User: The target is an inhibitor I9 domain-containing protein from Psathyrellaceae.

Target sequence: MSETGKFIVVFKDGVTSAQIDDYASKVNQAGGDVKNRFDQSGGILNGFSATIPTSFLGNLQGDDLISYIEPDGVVTTQAL

Starting nanobody, numbered sequentially along the chain: EVQLVESGGGLVQPGRSLTLSCAASGFTLSGYASGWYRQAPGKQRELVAAIYRELLNYADSVKGRFTISRDNAKNSIYLQMNSLRPEDTALYYCARANSGFDIPLTLVWGQGTQVTVSS

This is the structural model for those sequences.
């Protein structure tokens, strides 16, 4: 079983839902699991939550279209 | 208790400007994605502008005319609306994301402030 973590992936302004579909597919193909999409039409947050294999995180962290990859809970907590 | 209170709406002529304010209480606004939605009569509520950390997002219909900003010291967000058009007439709502890994995105809403643009 590959090691995975819980993350929220936040994309840059102007990234389309179709592009986000591609990234969600890549996460799933890598053995992750996209849990919730936040980027629906008229959405306040352009991203999704997912379990992501640690081995795949580097591919996402280097990507031009991604602004933040955050540990679970950062977007919705008062803990900042 | 968590609250969002909008203010600054009113009746204005086309081409004029308004600034909307949203004061948050019961939570620290800077930790959340937040923004402005609007609902015109007979239409669905739509995103106008959003802010999260350094990221800004605008509806195409308002790009170049509206600016969202956040003042962390006042725990508030603002919408500067310039070059207003009759099509901008709507009830404007402040909103905060309520989401997490296992939590589908939902929004905490303010009560809304009316903006009416009429010639």
């Amino acid at each position: 079983m590959s090691e995975t973590g819980k993350f929220i992936v936040v994309f840059k302004d102007g990234v389309t839902s179709a592009q986000i579909d591609d990234y969600a597919s890549k996460v799933n193909q890598a053995g992750g699991d996209v849990k919730n999409r936040f980027d629906q039409s008229g959405g306040i947050l352009n991203g999704f939550s997912a379990t992501i294999p640690t081995s795949f995180l580097g591919n996402l962290q280097g990507d031009d279209l991604i602004s933040y990859i955050e540990p679970d809970g950062v977007v919705t907590t008062q803990a900042l | 208790e968590v609250q969002l209170v909008e203010s600054g709406g009113g009746l204005v002529q086309p081409g004029r400007s308004l600034t909307l304010s949203c004061a948050a209480s019961g939570f620290t606004l800077s930790g959340y994605a937040s923004g402005w939605y609007r609902q015109a009569p007979g239409k669905q509520r739509e995103l106008v502008a959003a802010i999260y950390r350094e990221l800004l997002n605008y509806a195409d219909s308002v790009k170049g005319r509206f600016t969202i900003s956040r003042d962390n010291a006042k725990n508030s967000i603002y919408l500067q609306m310039n070059s207003l058009r009759p099509e901008d007439t709507a009830l404007y709502y402040c909103a905060r994301a309520n989401s997490g890994f296992d939590i589908p995105l939902t929004l905490v809403w303010g009560q809304g402030t009316q903006v009416t643009v009429s010639s």

All structures and binding effects here are computed, not measured. What does A95M do in the binder's CDR3?

Expert: It is expected to hurt. A95 only grazes the target's I44, and with methionine the binder cannot be placed reliably. There may be too little room for a long side chain.

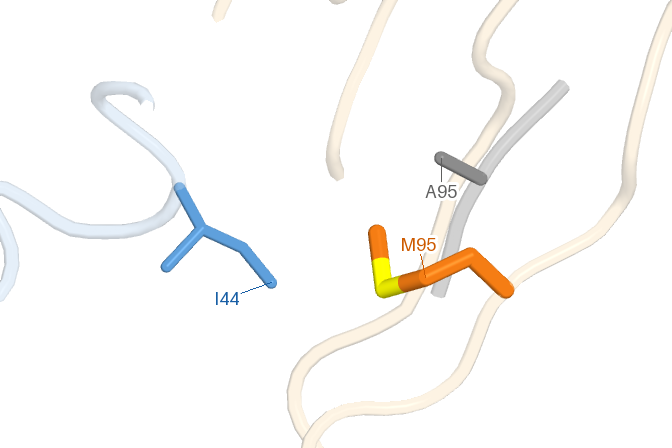
A95M beside target I44, with the old side chain gray, the new one orange and target residues blue. These views use one predicted model apiece and draw its polar contacts as dashes; some don't hold up in repeat predictions, and the text doesn't count them.

User: And S34A, in CDR1?

Expert: It ranks about the same, so the starting design remains the incumbent. Both residues just brush the target's I44, suggesting that the hydroxyl adds little.

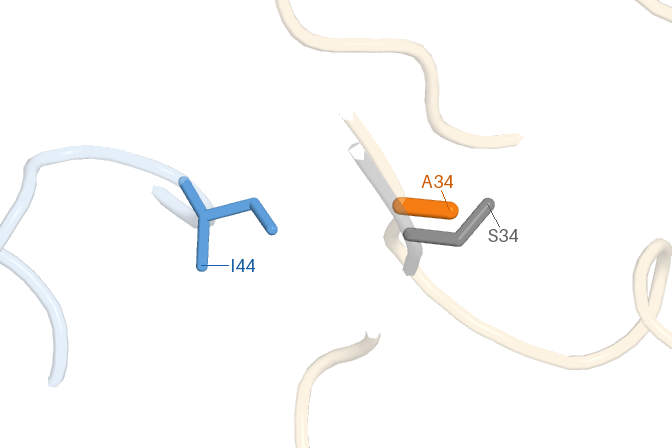
S34A beside target I44.

User: What about R53L+N57Y in CDR2?

Expert: This design is expected to be a far weaker binder. R53 lies against the target's Y68 and forms a salt bridge with its E70, while N57 skims target D13 and G43. The variant has no dependable placement. Leucine cannot keep the charge pair, but either swap could be responsible.

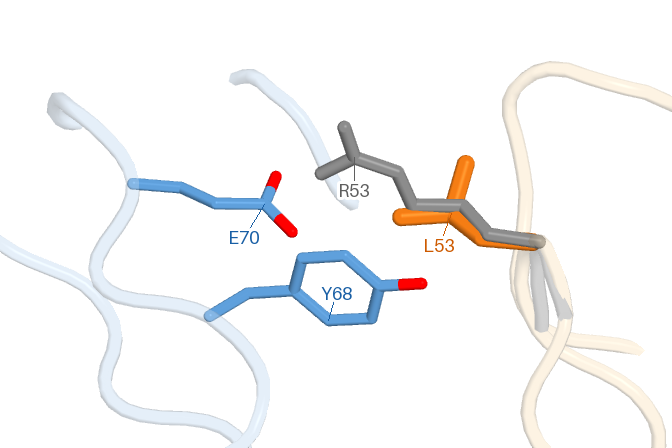
R53L laid onto the earlier design's pose, with target Y68 and E70.

User: How does F27Q in CDR1 fare?

Expert: It ranks higher and becomes the incumbent. Neither residue touches the target steadily. Elsewhere, the binder's R53 settles against target E70, and its Y32 loses contacts with target T77 and Q78. These shifts do not clearly explain the gain.

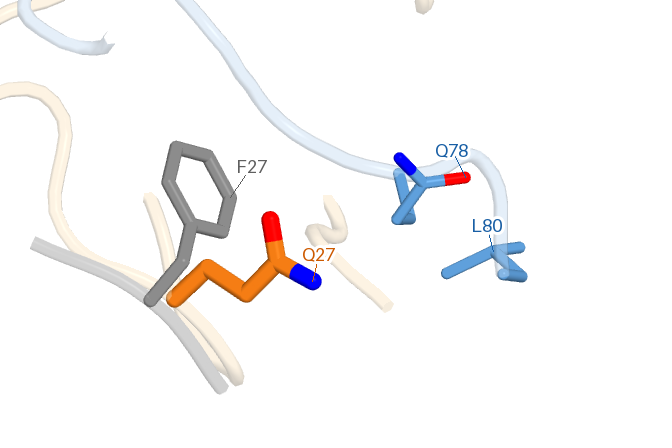
F27Q with target Q78 and L80.

User: What does R53N do on that background?

Expert: It is predicted to diminish binding sharply. Asparagine hydrogen-bonds to the target's Y68 but gives up arginine's packing and its salt bridge to E70. A long, positive side chain seems to suit this acidic spot.

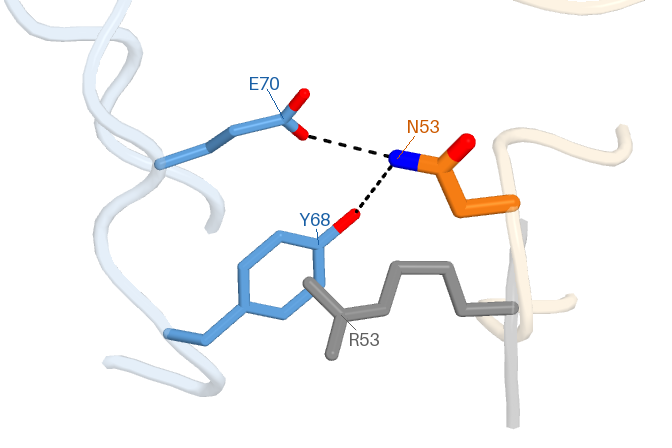
R53N with target Y68 and E70.

User: And F101Y+P104T in CDR3?

Expert: The predicted effect is negative. Tyrosine keeps phenylalanine's contacts, reaches the target's D72 and hydrogen-bonds to its T51. Threonine bonds to target N36, which proline only grazed. However, the binder's R53 and L55 lose packing against target E70 and K12. That may offset the gains, though neither swap is isolated.

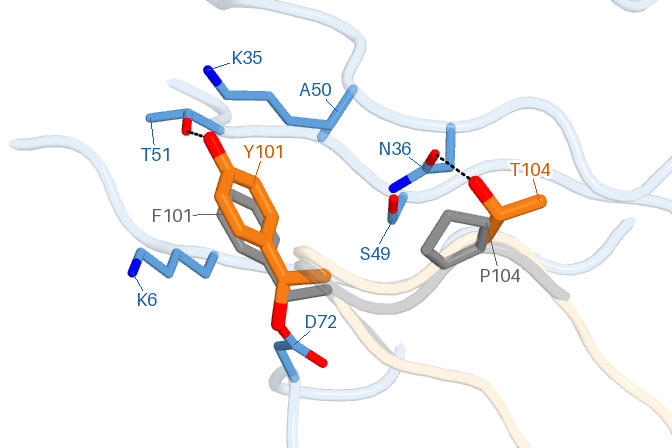
F101Y+P104T with target residues including N36, T51 and D72.

User: What about S34M?

Expert: It is expected to help, and joins F27Q in the incumbent. Methionine, like serine, only brushes the target's I44, but the binder's A97 now rests against that residue. Since alanine at 34 makes no difference, the larger side chain may act indirectly, adjusting the packing around this hydrophobic spot.

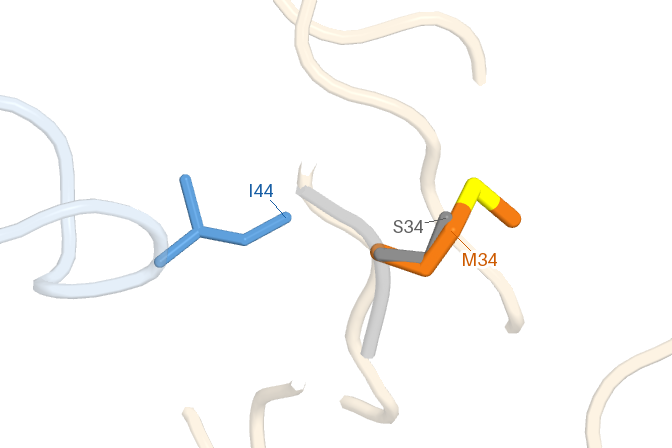
S34M beside target I44.

User: How about G100I in CDR3?

Expert: It ranks far lower. Glycine sits lightly against the target's I8, N36, F38 and S49, and isoleucine leaves the binding arrangement uncertain. The loop may need glycine's small size or backbone freedom.

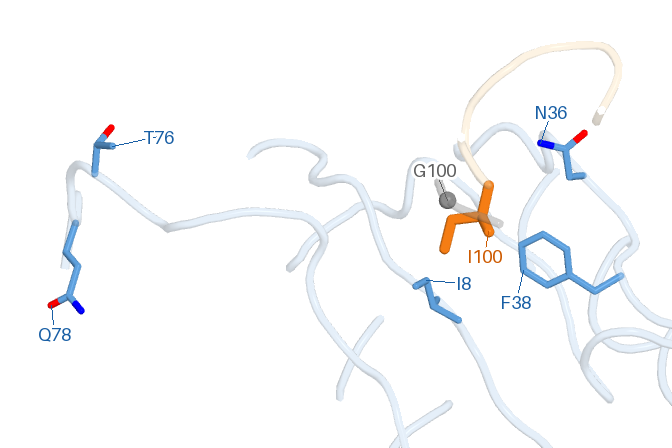
G100I with target I8, N36, F38, T76 and Q78.

User: What happens with Y52R+L56R in CDR2?

Expert: The design is expected to be a weaker binder. Y52 covers the target's V10, L45, Y68 and V75 and hydrogen-bonds to its E70. Arginine pairs with E70 and still contacts Y68, but abandons the aliphatic residues. Position 56 grazes target D13 either way. Lost hydrophobic coverage is a plausible cause, though the swaps are not separated.

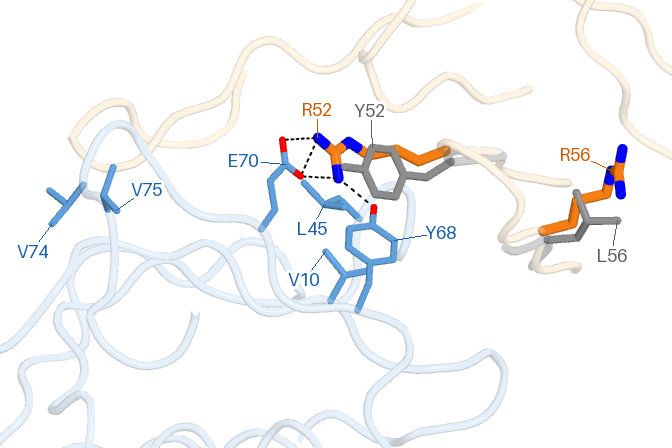
Y52R+L56R with target V10, L45, Y68, E70, V74 and V75.

User: And D102S in CDR3?

Expert: It is expected to hurt. Aspartate's salt bridge with the target's K35 gives way to a backbone hydrogen bond with its N36. The charge pair appears to be worth more.

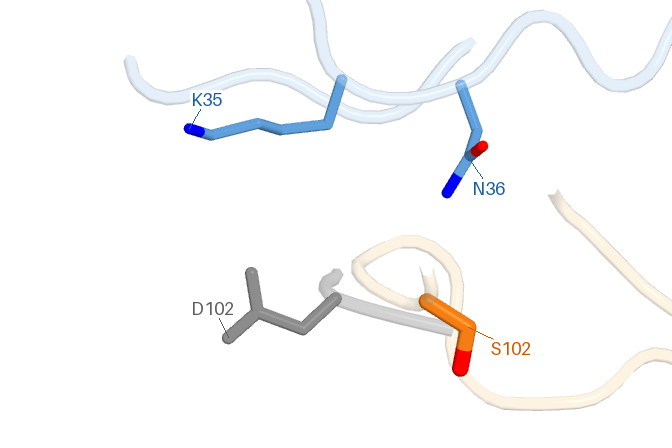
D102S with target K35 and N36.

User: What about S99T+D102G?

Expert: The pair ranks lower. Threonine meets the target's F38 as serine does, but glycine drops the salt bridge to target K35. The binder's F101 also loses its backbone bonds to target N36 and S49 and its contact with T51. Glycine may loosen the loop, although threonine could contribute.

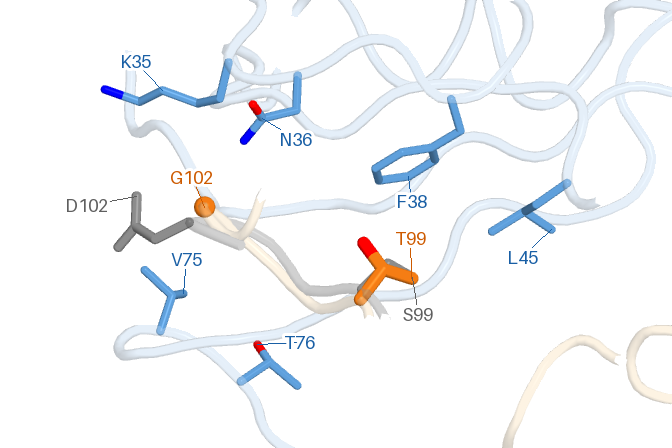
S99T+D102G with target residues including K35, N36 and F38.

User: How does N57T+G100D do?

Expert: Its predicted effect is negative. Threonine stays against the target's D13 but lacks asparagine's hydrogen bond to the backbone of target G43. Of glycine's light contacts, aspartate retains only target N36. This fits a preference for glycine at 100 without proving it.

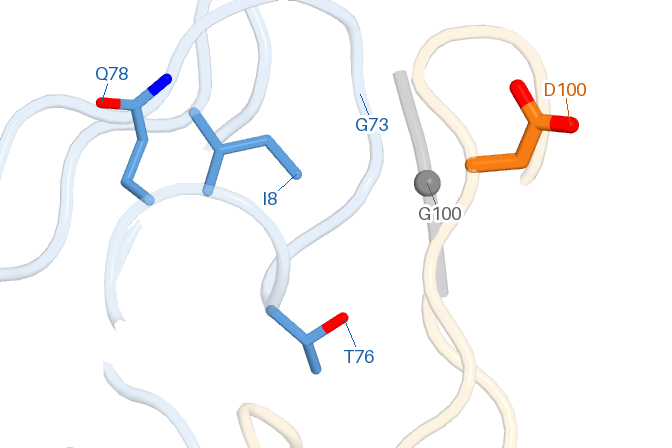
G100D with target I8, G73, T76 and Q78.

User: And L55R in CDR2?

Expert: It is predicted to diminish binding greatly. Leucine lies against the target's K12. Arginine keeps that contact, reaches target D13 and hydrogen-bonds to the backbone of F11 and K12. The added contacts do not explain the drop, but placing a positive charge beside lysine may be costly.

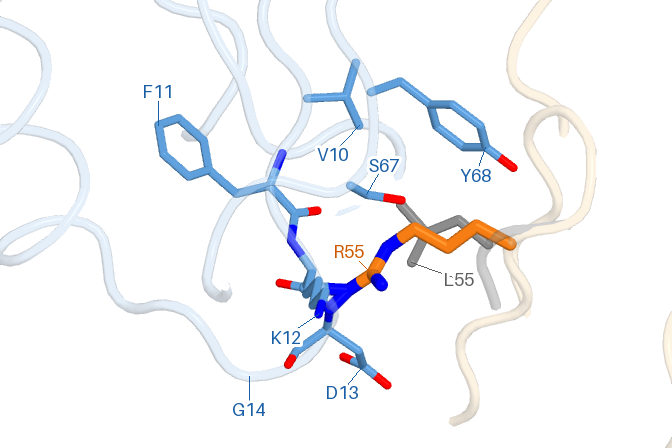
L55R with target residues including F11, K12 and D13.

User: What does F101N do?

Expert: It ranks far lower. Phenylalanine nestles among the target's K6, K35, S49, A50 and T51. Asparagine keeps most of these neighbors and makes new hydrogen bonds, including to target D72, but the backbone bonds to target N36 and S49 disappear. Polar contacts seem a poor substitute for the ring and that backbone pairing.

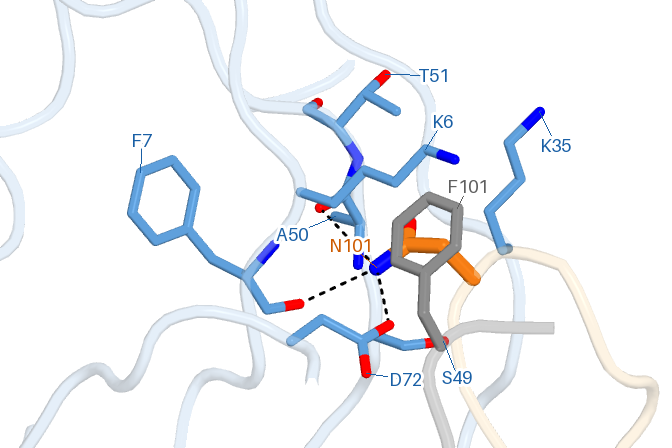
F101N with target K6, F7, K35, S49, A50, T51 and D72.

User: How about I103L in CDR3?

Expert: The predicted effect is neutral, and the incumbent stays. These similarly sized side chains both skim the target's N36 and F38, so their branching probably matters little.

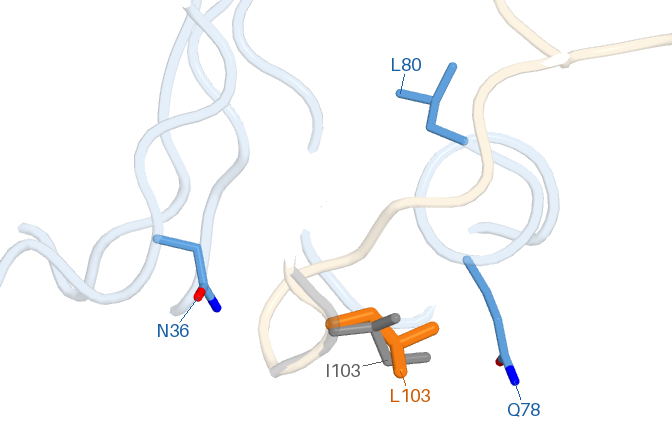
I103L with target N36, Q78 and L80.

User: What about N57T+S99F?

Expert: The pair is predicted to boost binding, and both swaps enter the incumbent. Where serine meets only the target's F38, phenylalanine spans its I8, F38 and L45. Threonine again keeps target D13 and loses the bond to G43. The binder's Y58 gains a backbone bond to D13, and its Y32 reaches target V75. Covering the hydrophobic patch is a likely benefit, but neither swap is tested alone.

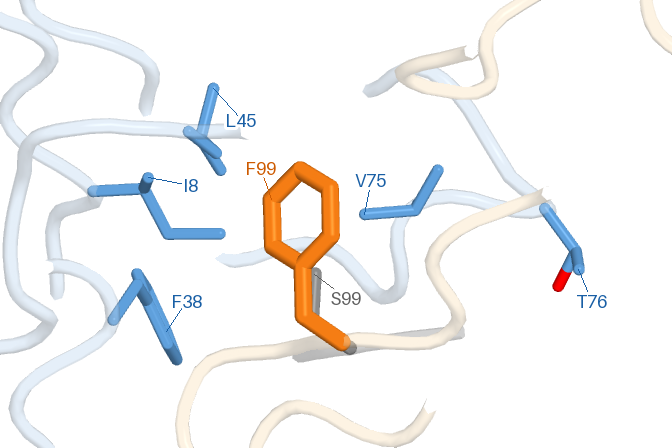
S99F with target I8, F38, L45, V75 and T76.

User: And E54I in CDR2?

Expert: It is expected to hurt. The backbone bond to the target's Y68 survives, but the binder's Y52 loses its packing on Y68, and its Y32 leaves target V75. The branched, nonpolar side chain may shift the neighboring loops.

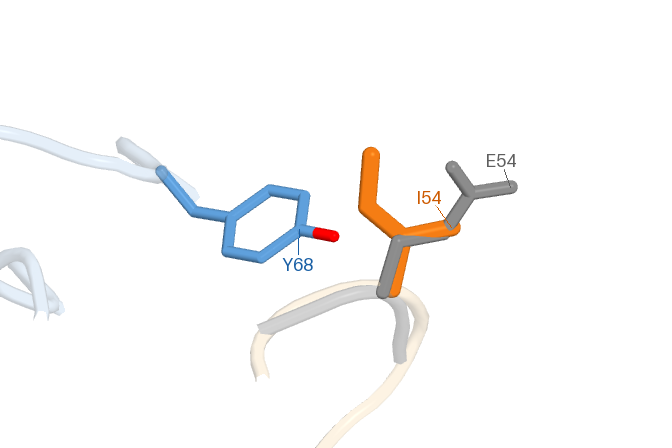
E54I beside target Y68.

User: Which design is best overall?

Expert: The incumbent, carrying F27Q+S34M+N57T+S99F. It is expected to be a far stronger binder than the starting design, and its interface is modelled with confidence.

Final sequence: EVQLVESGGGLVQPGRSLTLSCAASGQTLSGYAMGWYRQAPGKQRELVAAIYRELLTYADSVKGRFTISRDNAKNSIYLQMNSLRPEDTALYYCARANFGFDIPLTLVWGQGTQVTVSS

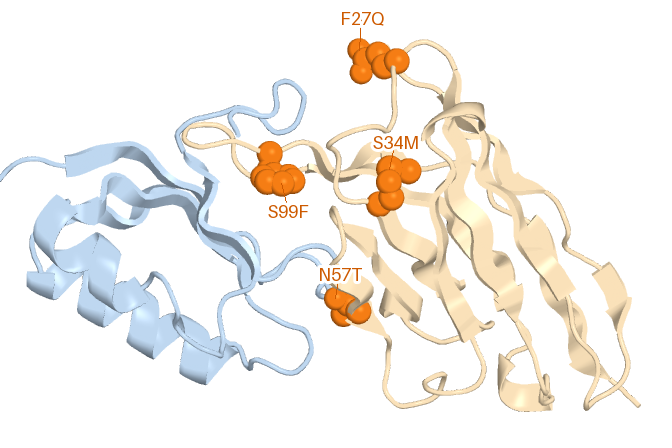
The whole final complex, with the target pale blue, the binder pale orange and side chains that differ from the start as orange spheres.

User: What does this target want from a binder?

Expert: The predictions favor broad hydrophobic coverage supported by specific charge pairs. The target's I44 is surrounded by the binder's Y37, L47, A50, A97, L105 and L107, with methionine preferred nearby at 34. Aromatic rings cover other patches: binder F99 on target I8, F38 and L45, binder Y52 on target V10, L45 and Y68, and binder F101 on the strands around target K6, K35 and S49.

Among the binder's charged residues, they favor R53 opposite target E70 and D102 opposite target K35. They also favor keeping the binder's E54, L55 and G100, and having glutamine at 27, for reasons the contacts leave unclear.

They disfavor bulk at binder positions 95 and 100, arginine at 55, a small polar residue at 101 and the loss of either salt bridge. Extra hydrogen bonds alone are a poor guide, since several designs gain them and still rank lower.